The binder covered a stretch of the target made mostly of strands, where aromatic and aliphatic side chains lay among polar and charged ones. That target was an elongation factor P C-terminal domain-containing protein from Candidatus Riesia pediculischaeffi, and an 84-residue minibinder met it with helices 1 and 4.

The target sequence: MGSIIITDSILEIRSIYIYNDRNFWFFMGEEGYDQFCISKERIKDQVDLIPNQLRCDVIFWKDRPISIRLPKFVTLKVIHTVDKKEFGDRCVGEWKSVILQTGAIIKVPYFIRVGDTIKINTKERTYESRCRVRS

The starting binder: DEEDEEDDEGLSPEERFHKYTRRFFKLVKKLLKSDLSLDEKLKVFGLLVEKFLSNKKKLKAVKENPKPFEQMIENLKNVIKEFN

Backbone model:
């Protein structure tokens, strides 16, 4: 089989999120401190799960950054609730939508309140647990 | 320095912010690679930020992009703390 092709030019660089604008997300490599940017289009499904101080892998093909790999879990703060139209006022076990600090909208259990910090599974985009409130 | 003074009215606020911060990142990279202590690196970082904001065009770009700038400063400061 001639797939061999291949050139093994896939590279993964541990990186830290620095900032973004509307079109590009900017990262810095942990070892060389080089700056990388990735277009929003390449990471569209992940951008609203990128908090400040995020460590992730930036994946390169032929020296171009082509994607990122988020950690399995991130922690994000709830800034607003959305689903007041979910009727029945409140039922035990009912889930509601909230807006996180990054703009992500996630379904969470009814007891989650604005101001809580929650742990999110980044692959499934699902609520995992509530982070303990510091005294 | 005067390179940063060319007319850029054709650029979006985001493009202008990126243009003006490019040199700032190069200085931060040099700072991160230096032999300075953590306290010294944080002090120099603060001076770099003050110098950046003392330029009228760069200050305008920051005022047009306050959230990106705040994110950049916070995250770079944490990089300095973690990798010293």
């Amino acid at each position: 089989m001639g797939s061999i092709i291949i050139t093994d030019s896939i590279l993964e660089i541990r990186s830290i999120y620095i900032y973004n604008d509307r079109n590009f997300w900017f990262f810095m490599g942990e070892e060389g401190y080089d700056q990388f940017c990735i277009s929003k289009e390449r990471i569209k499904d992940q951008v609203d799960l990128i908090p400040n101080q995020l460590r992730c892998d930036v994946i390169f093909w032929k020296d171009r950054p082509i994607s990122i790999r988020l950690p399995k879990f991130v922690t994000l703060k709830v800034i607003h609730t959305v689903d007041k139209k979910e009727f029945g006022d409140r039922c035990v076990g009912e889930w509601k939508s909230v807006i996180l600090q990054t703009g992500a909208i996630i379904k969470v259990p009814y007891f989650i309140r604005v101001g809580d910090t929650i742990k999110i599974n980044t692959k499934e985009r699902t609520y995992e647990s509530r982070c303990r409130v510091r005294s | 320095d005067e390179e940063d003074e060319e007319d850029d009215e054709g650029l979006s606020p985001e493009e202008r912010f990126h243009k003006y911060t490019r040199r700032f990142f190069k200085l931060v990279k040099k700072l991160l690679k230096s032999d300075l202590s953590l306290d010294e690196k944080l002090k120099v970082f603060g001076l770099l930020v003050e110098k950046f904001l003392s330029n009228k065009k760069k200050l305008k770009a920051v005022k047009e992009n306050p959230k990106p700038f705040e994110q950049m400063i916070e995250n770079l400061k944490n990089v300095i703390k973690e990798f010293n």

Structures and binding outcomes alike were computed, with no experiment behind them. Each design was built from the best so far, its parent, and compared with it.

## Positions 17 and 29

We begin on helix 1, with F to I at position 17 and K to I at position 29. F17 had rested on target Y19, while K29 lay against target Y33 and formed a salt bridge with D34. Predicted affinity trailed the parent's badly. No reliable binding arrangement emerged, perhaps because isoleucine offered neither a ring nor a charge.

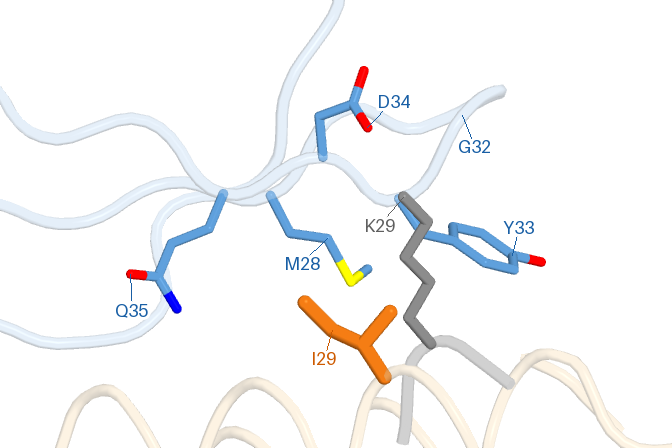
K to I at position 29 near target Y33 and D34, with the old side chain gray, the new one orange and target residues blue. Dashes in these pictures mark polar contacts in a single prediction; some don't hold up in repeat predictions, and the text doesn't count them.

## Positions 14 and 75

Next came E to K at position 14 and N to E at position 75. E14 had paired with target R22, and N75 had hydrogen-bonded to target N52 and the backbone of Y17, I18 and Q53. This design performed far worse in the prediction. Its placement was uncertain; lysine might have repelled R22, and glutamate could not donate hydrogen bonds.

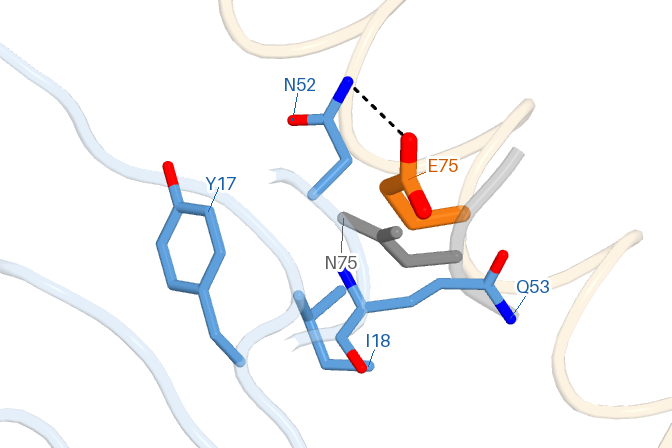
N to E at position 75, with target Y17, I18, N52 and Q53.

## Positions 68 and 74

On helix 4, P to D at position 68 accompanied E to R at position 74. The proline had touched target Y19, and the glutamate had hydrogen-bonded to target N52. The model expected diminished binding. It gave no dependable complex, though aspartate may have been unwelcome near target D21.

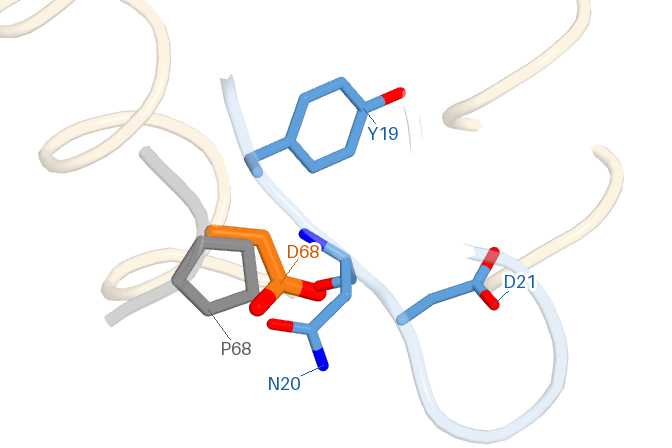
P to D at position 68, with target Y19, N20 and D21.

## Positions 32 and 79

L to A at position 32 and V to Q at position 79 replaced side chains lying on target M28 and Y33, and on target I16, respectively. The pair was a large predicted loss for binding. The binder found no clear seat, possibly because polar glutamine suited the isoleucine poorly.

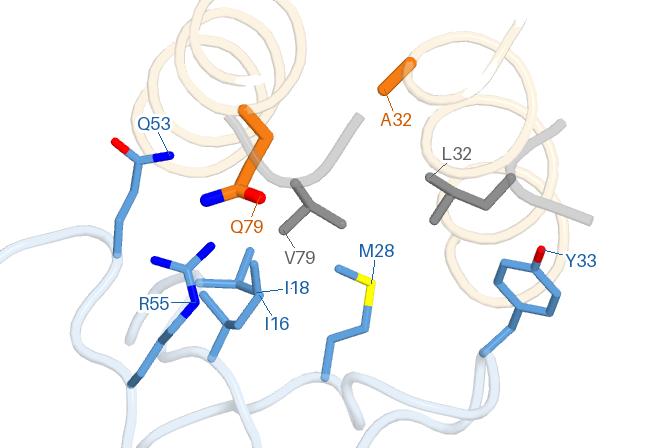
V to Q at position 79 and L to A at position 32, with target I16, M28 and Y33.

## Positions 76 and 83

This design had L to F at position 76 and F to Y at position 83. L76 had touched target I18 and M28, and F83 target I16, E30, Y33 and R55. Computed affinity fell below the parent's. F76 kept both partners, and Y83 lost Y33 but hydrogen-bonded to E30 and R55. These contacts offered no clear explanation.

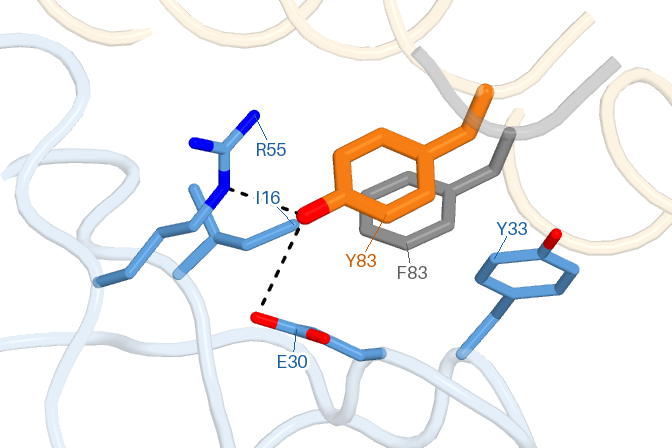
F to Y at position 83, with target I16, E30, Y33 and R55.

## Positions 12, 14, 17 and 76

Here we had S to H at position 12, E to K at position 14, F to A at position 17 and L to F at position 76. S12, in a loop, had no lasting contact; the others had met target R22, Y19 and the I18–M28 patch, respectively. The modelled design fared far worse than the parent. With no trustworthy structure, charge repulsion at R22 was only one candidate cause.

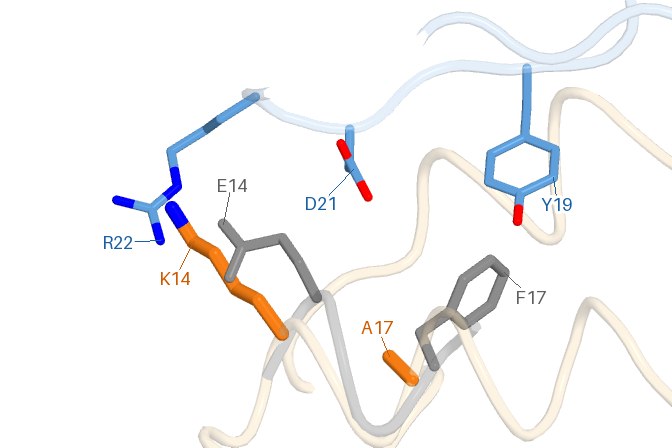
E to K at position 14 and F to A at position 17, overlaid on the parent's pose, with target Y19, D21 and R22.

## Positions 25 and 71

F to V at position 25 came with Q to H at position 71. F25 had spanned target I18, Y19, M28 and Q35, and Q71 had hydrogen-bonded to target Y17. Binding was expected to weaken. The docking was unresolved, but valine probably could not fill the ring's space.

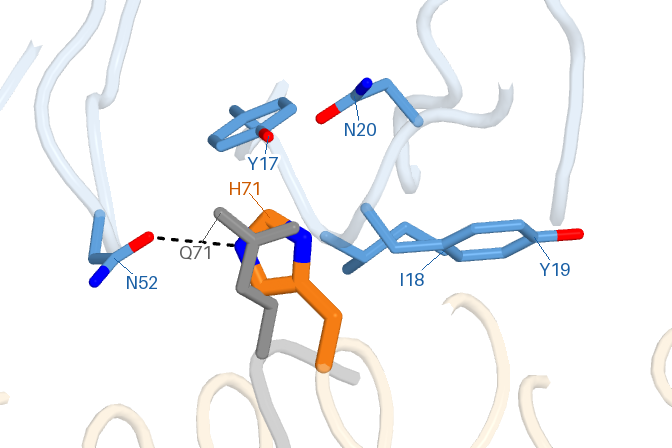
Q to H at position 71, with target Y17, Y19 and N52.

## Positions 68 and 74 again

P to R at position 68 and E to D at position 74 replaced the residues touching target Y19 and N52. This was a predicted loss. R68 still reached Y19, but the shorter D74 held no partner. Binder Q71 picked up N52, while binder N75 lost its bond to the target Q53 backbone, so no single cause stood out.

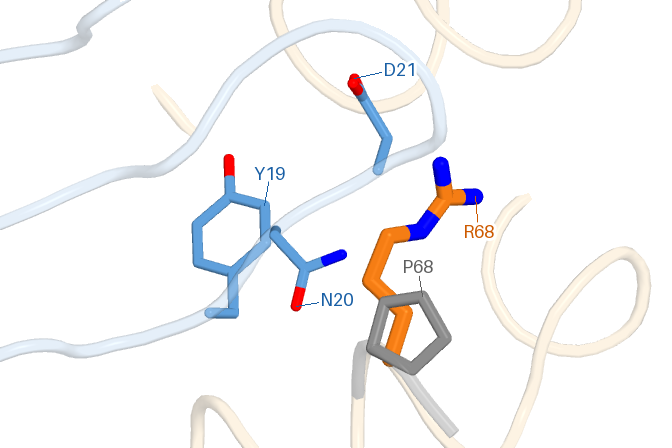
P to R at position 68, with target Y19, N20 and D21.

## Positions 71 and 75

Q to Y at position 71 and N to Y at position 75 replaced two amides bonded to the target around Y17 and I18. Predicted affinity lagged far behind the parent's. No convincing complex formed; two rings may have been too bulky so near the strand.

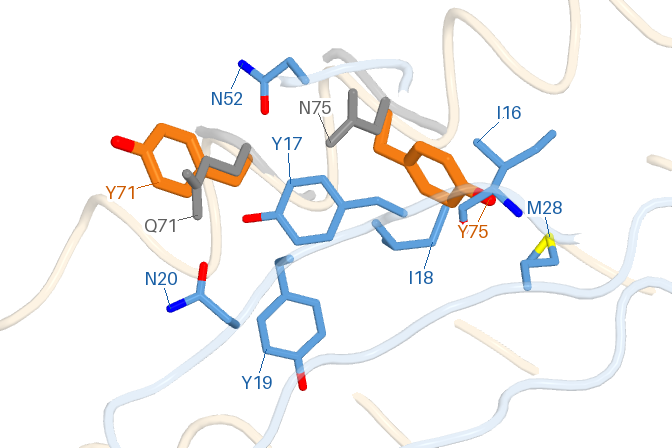
Q to Y at position 71 and N to Y at position 75, overlaid on the parent's pose, with target Y17, I18 and N52.

## Positions 17 and 25

F to V at position 17 and F to L at position 25 exchanged two rings that had both touched target Y19. The design did far worse in the model. Its orientation was uncertain, and leucine, though hydrophobic, may have lacked the broad face of F25.

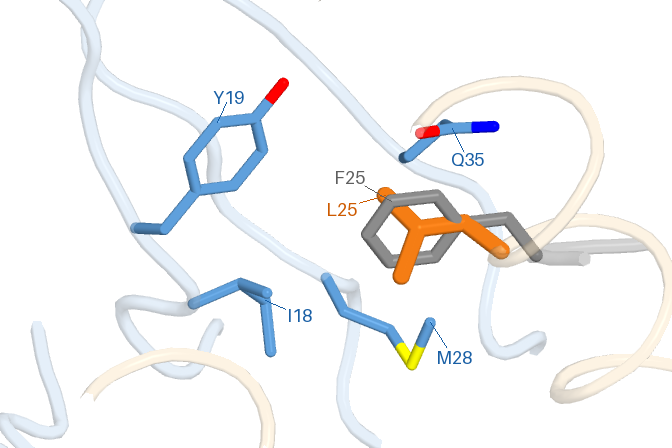
F to L at position 25, with target I18, Y19, M28 and Q35.

## Positions 32 and 82

Next were L to I at position 32, which had lain on target M28 and Y33, and E to Q at position 82, which had paired with target R55. The model anticipated poorer binding. I32 kept only Y33, and Q82 merely grazed R55. Losing the salt bridge plausibly contributed.

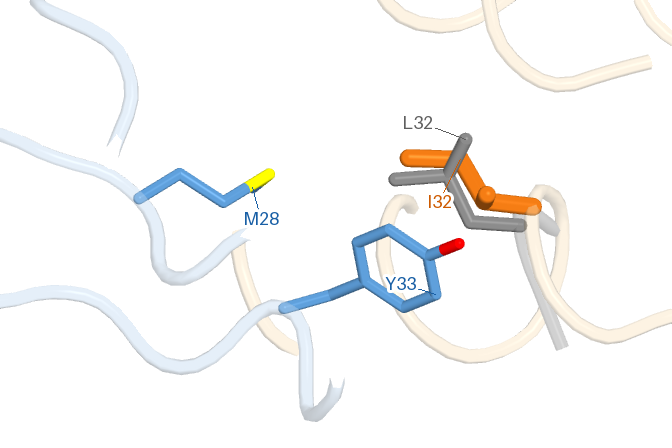
L to I at position 32, with target M28 and Y33.

## Positions 74 and 78

E to T at position 74 and N to L at position 78 replaced residues meeting target N52 and Q53, respectively. The pair was predicted to be roughly binding-neutral, and the parent stayed. L78 still touched Q53 while T74 had no regular partner, suggesting that the glutamate's hydrogen bond was dispensable.

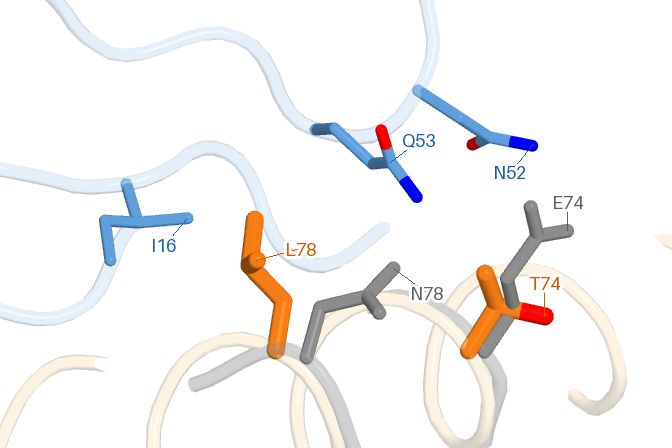
N to L at position 78 and E to T at position 74, with target N52 and Q53.

## Positions 29 and 75

K to W at position 29 and N to L at position 75 replaced the lysine paired with target D34 and the asparagine bonded to the target backbone. Computed affinity fell far short of the parent's. No credible arrangement appeared; leucine might have covered backbone groups without satisfying them.

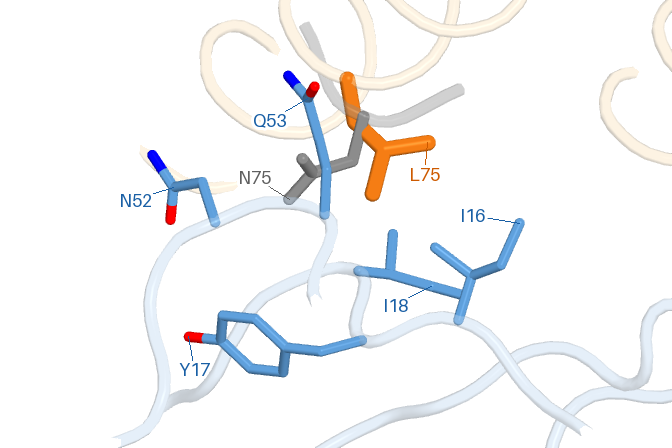
N to L at position 75, with target Y17, I18, N52 and Q53.

## Positions 32 and 75

L to T at position 32 came with N to S at position 75. L32 had covered target M28 and Y33, and N75 had bonded to target N52 and nearby backbone. This design outperformed the parent in the prediction, and both substitutions were carried forward.

T32 made no persistent contact. S75 kept the bond to the target I18 backbone and bonded to Q53, while binder H18 and T21 gained hydrogen bonds to target Q35. The smaller side chains may have let the helices settle differently, though their contributions could not be separated.

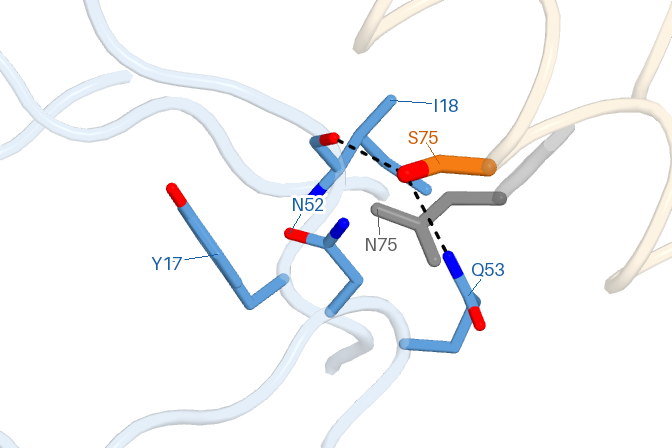
N to S at position 75, with target Y17, I18, N52 and Q53.

## Positions 14, 17, 23 and 83

The new parent received E to M at position 14, F to V at position 17, R to Y at position 23 and F to L at position 83. E14 had paired with target R22, F17 had touched target Y19, R23 had no stable partner, and F83 had met target I16 and R55. The model expected improved binding, and this design became the parent.

M14 now lay on target F24, V17 on target F26 and L83 on target Y33, while Y23 stayed unengaged. Binder T21 hydrogen-bonded to target Y19. Covering exposed rings with nonpolar side chains probably helped, but no substitution could be credited alone.

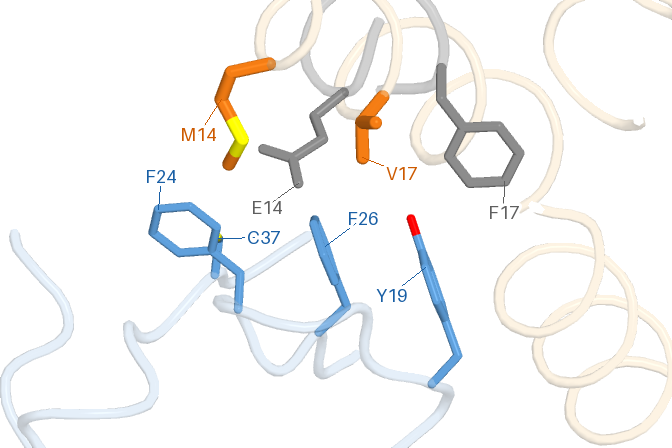
E to M at position 14 and F to V at position 17, with the old binder overlaid on the new pose beside target Y19, F24 and F26.

## Positions 25 and 79

Then came F to Y at position 25 and V to S at position 79. F25 had been nestled among target I18, F27, M28, D34 and Q35, and V79 against target I16 and M28. The pair was a heavy predicted loss. No firm placement emerged, perhaps because both brought hydroxyls into largely nonpolar surroundings.

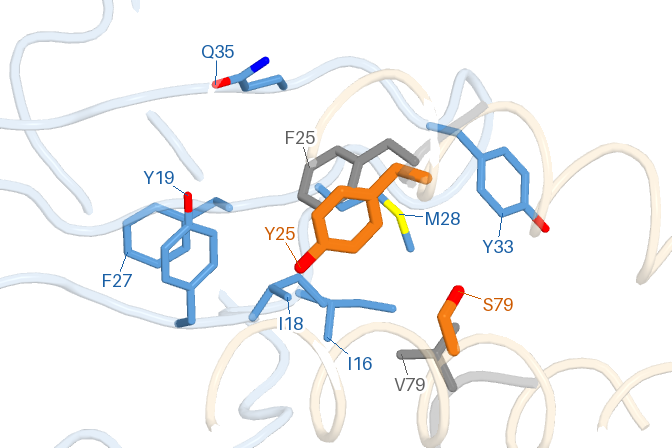
F to Y at position 25 and V to S at position 79, overlaid on the parent's pose, with target I16, I18, F27 and M28.

## Positions 29 and 79

K to T at position 29 and V to F at position 79 replaced residues touching target Y33, and target I16 and M28, respectively. Predicted affinity was far below the parent's. T29 kept Y33 and F79 also reached it, but binder S75 lost target Q53. The larger ring may have nudged helix 4 out of place.

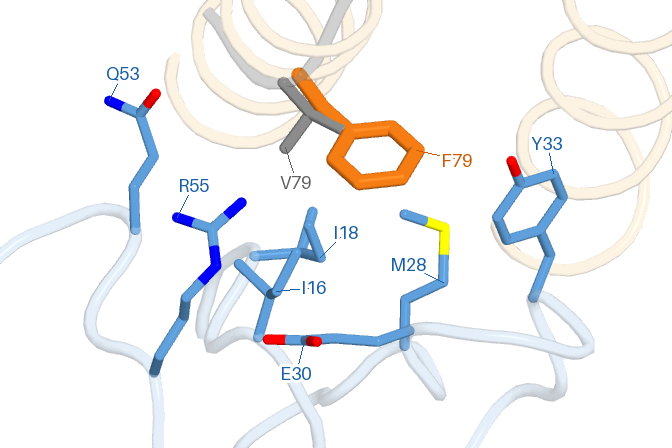
V to F at position 79, with target I16, M28 and Y33.

## Positions 32 and 75 again

T to L at position 32 and S to N at position 75 restored the starting residues. T32 had by now touched target Y33, and S75 had bonded to target Q53 and the I18 backbone. The modelled design performed far worse. L32 regained target M28 and N75 regained target N52, but binder Q71 lost its bond to the target N20 backbone. The added contacts evidently did not compensate, consistent with the smaller pair fitting better.

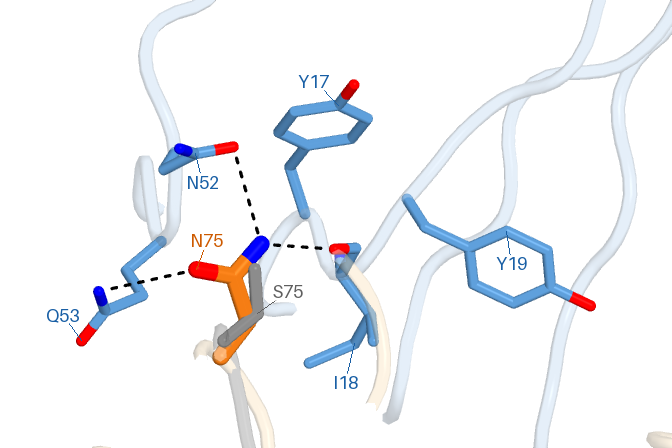
S to N at position 75, with target I18, N52 and Q53.

## What the target wanted

The best design carried M14, V17, Y23, T32, S75 and L83. Its interface was modelled with confidence, and it was predicted to bind far better than the start.

Its sequence: DEEDEEDDEGLSPMERVHKYTRYFFKLVKKLTKSDLSLDEKLKVFGLLVEKFLSNKKKLKAVKENPKPFEQMIESLKNVIKELN

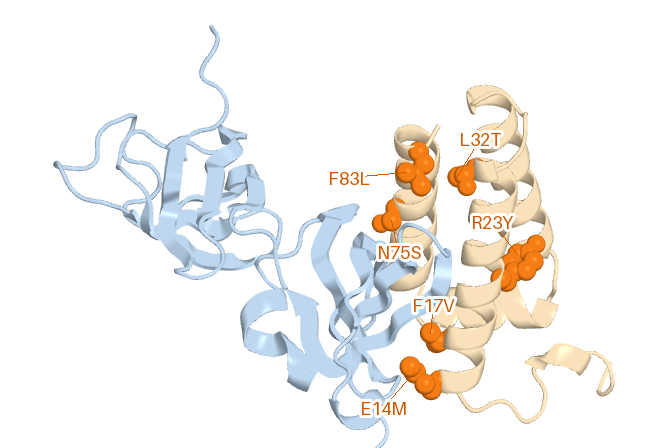
The final complex, with the target pale blue, the binder pale orange and side chains differing from the start as orange spheres.

Since substitutions always came in groups, lessons for single positions remained inferences. The predictions favored a nonpolar core over target I16, I18 and M28, made of binder F25, M72, L76 and a compact V79. They favored modest nonpolar side chains at binder positions 14, 17 and 83 against target F24, F26 and Y33, and threonine at 32 together with serine at 75, whose hydroxyl reached the target backbone.

Around that core, the preferred binder kept T21 and Q71 hydrogen-bonded to target Y19 and Y17, K29 against target Y33, and E82 paired with target R55. Positions 74 and 78 appeared more forgiving. The predictions argued against replacing F25, placing polar or bulky residues at 79, large ones at 75 or lysine at 14, and against assuming that more contacts meant a better binder.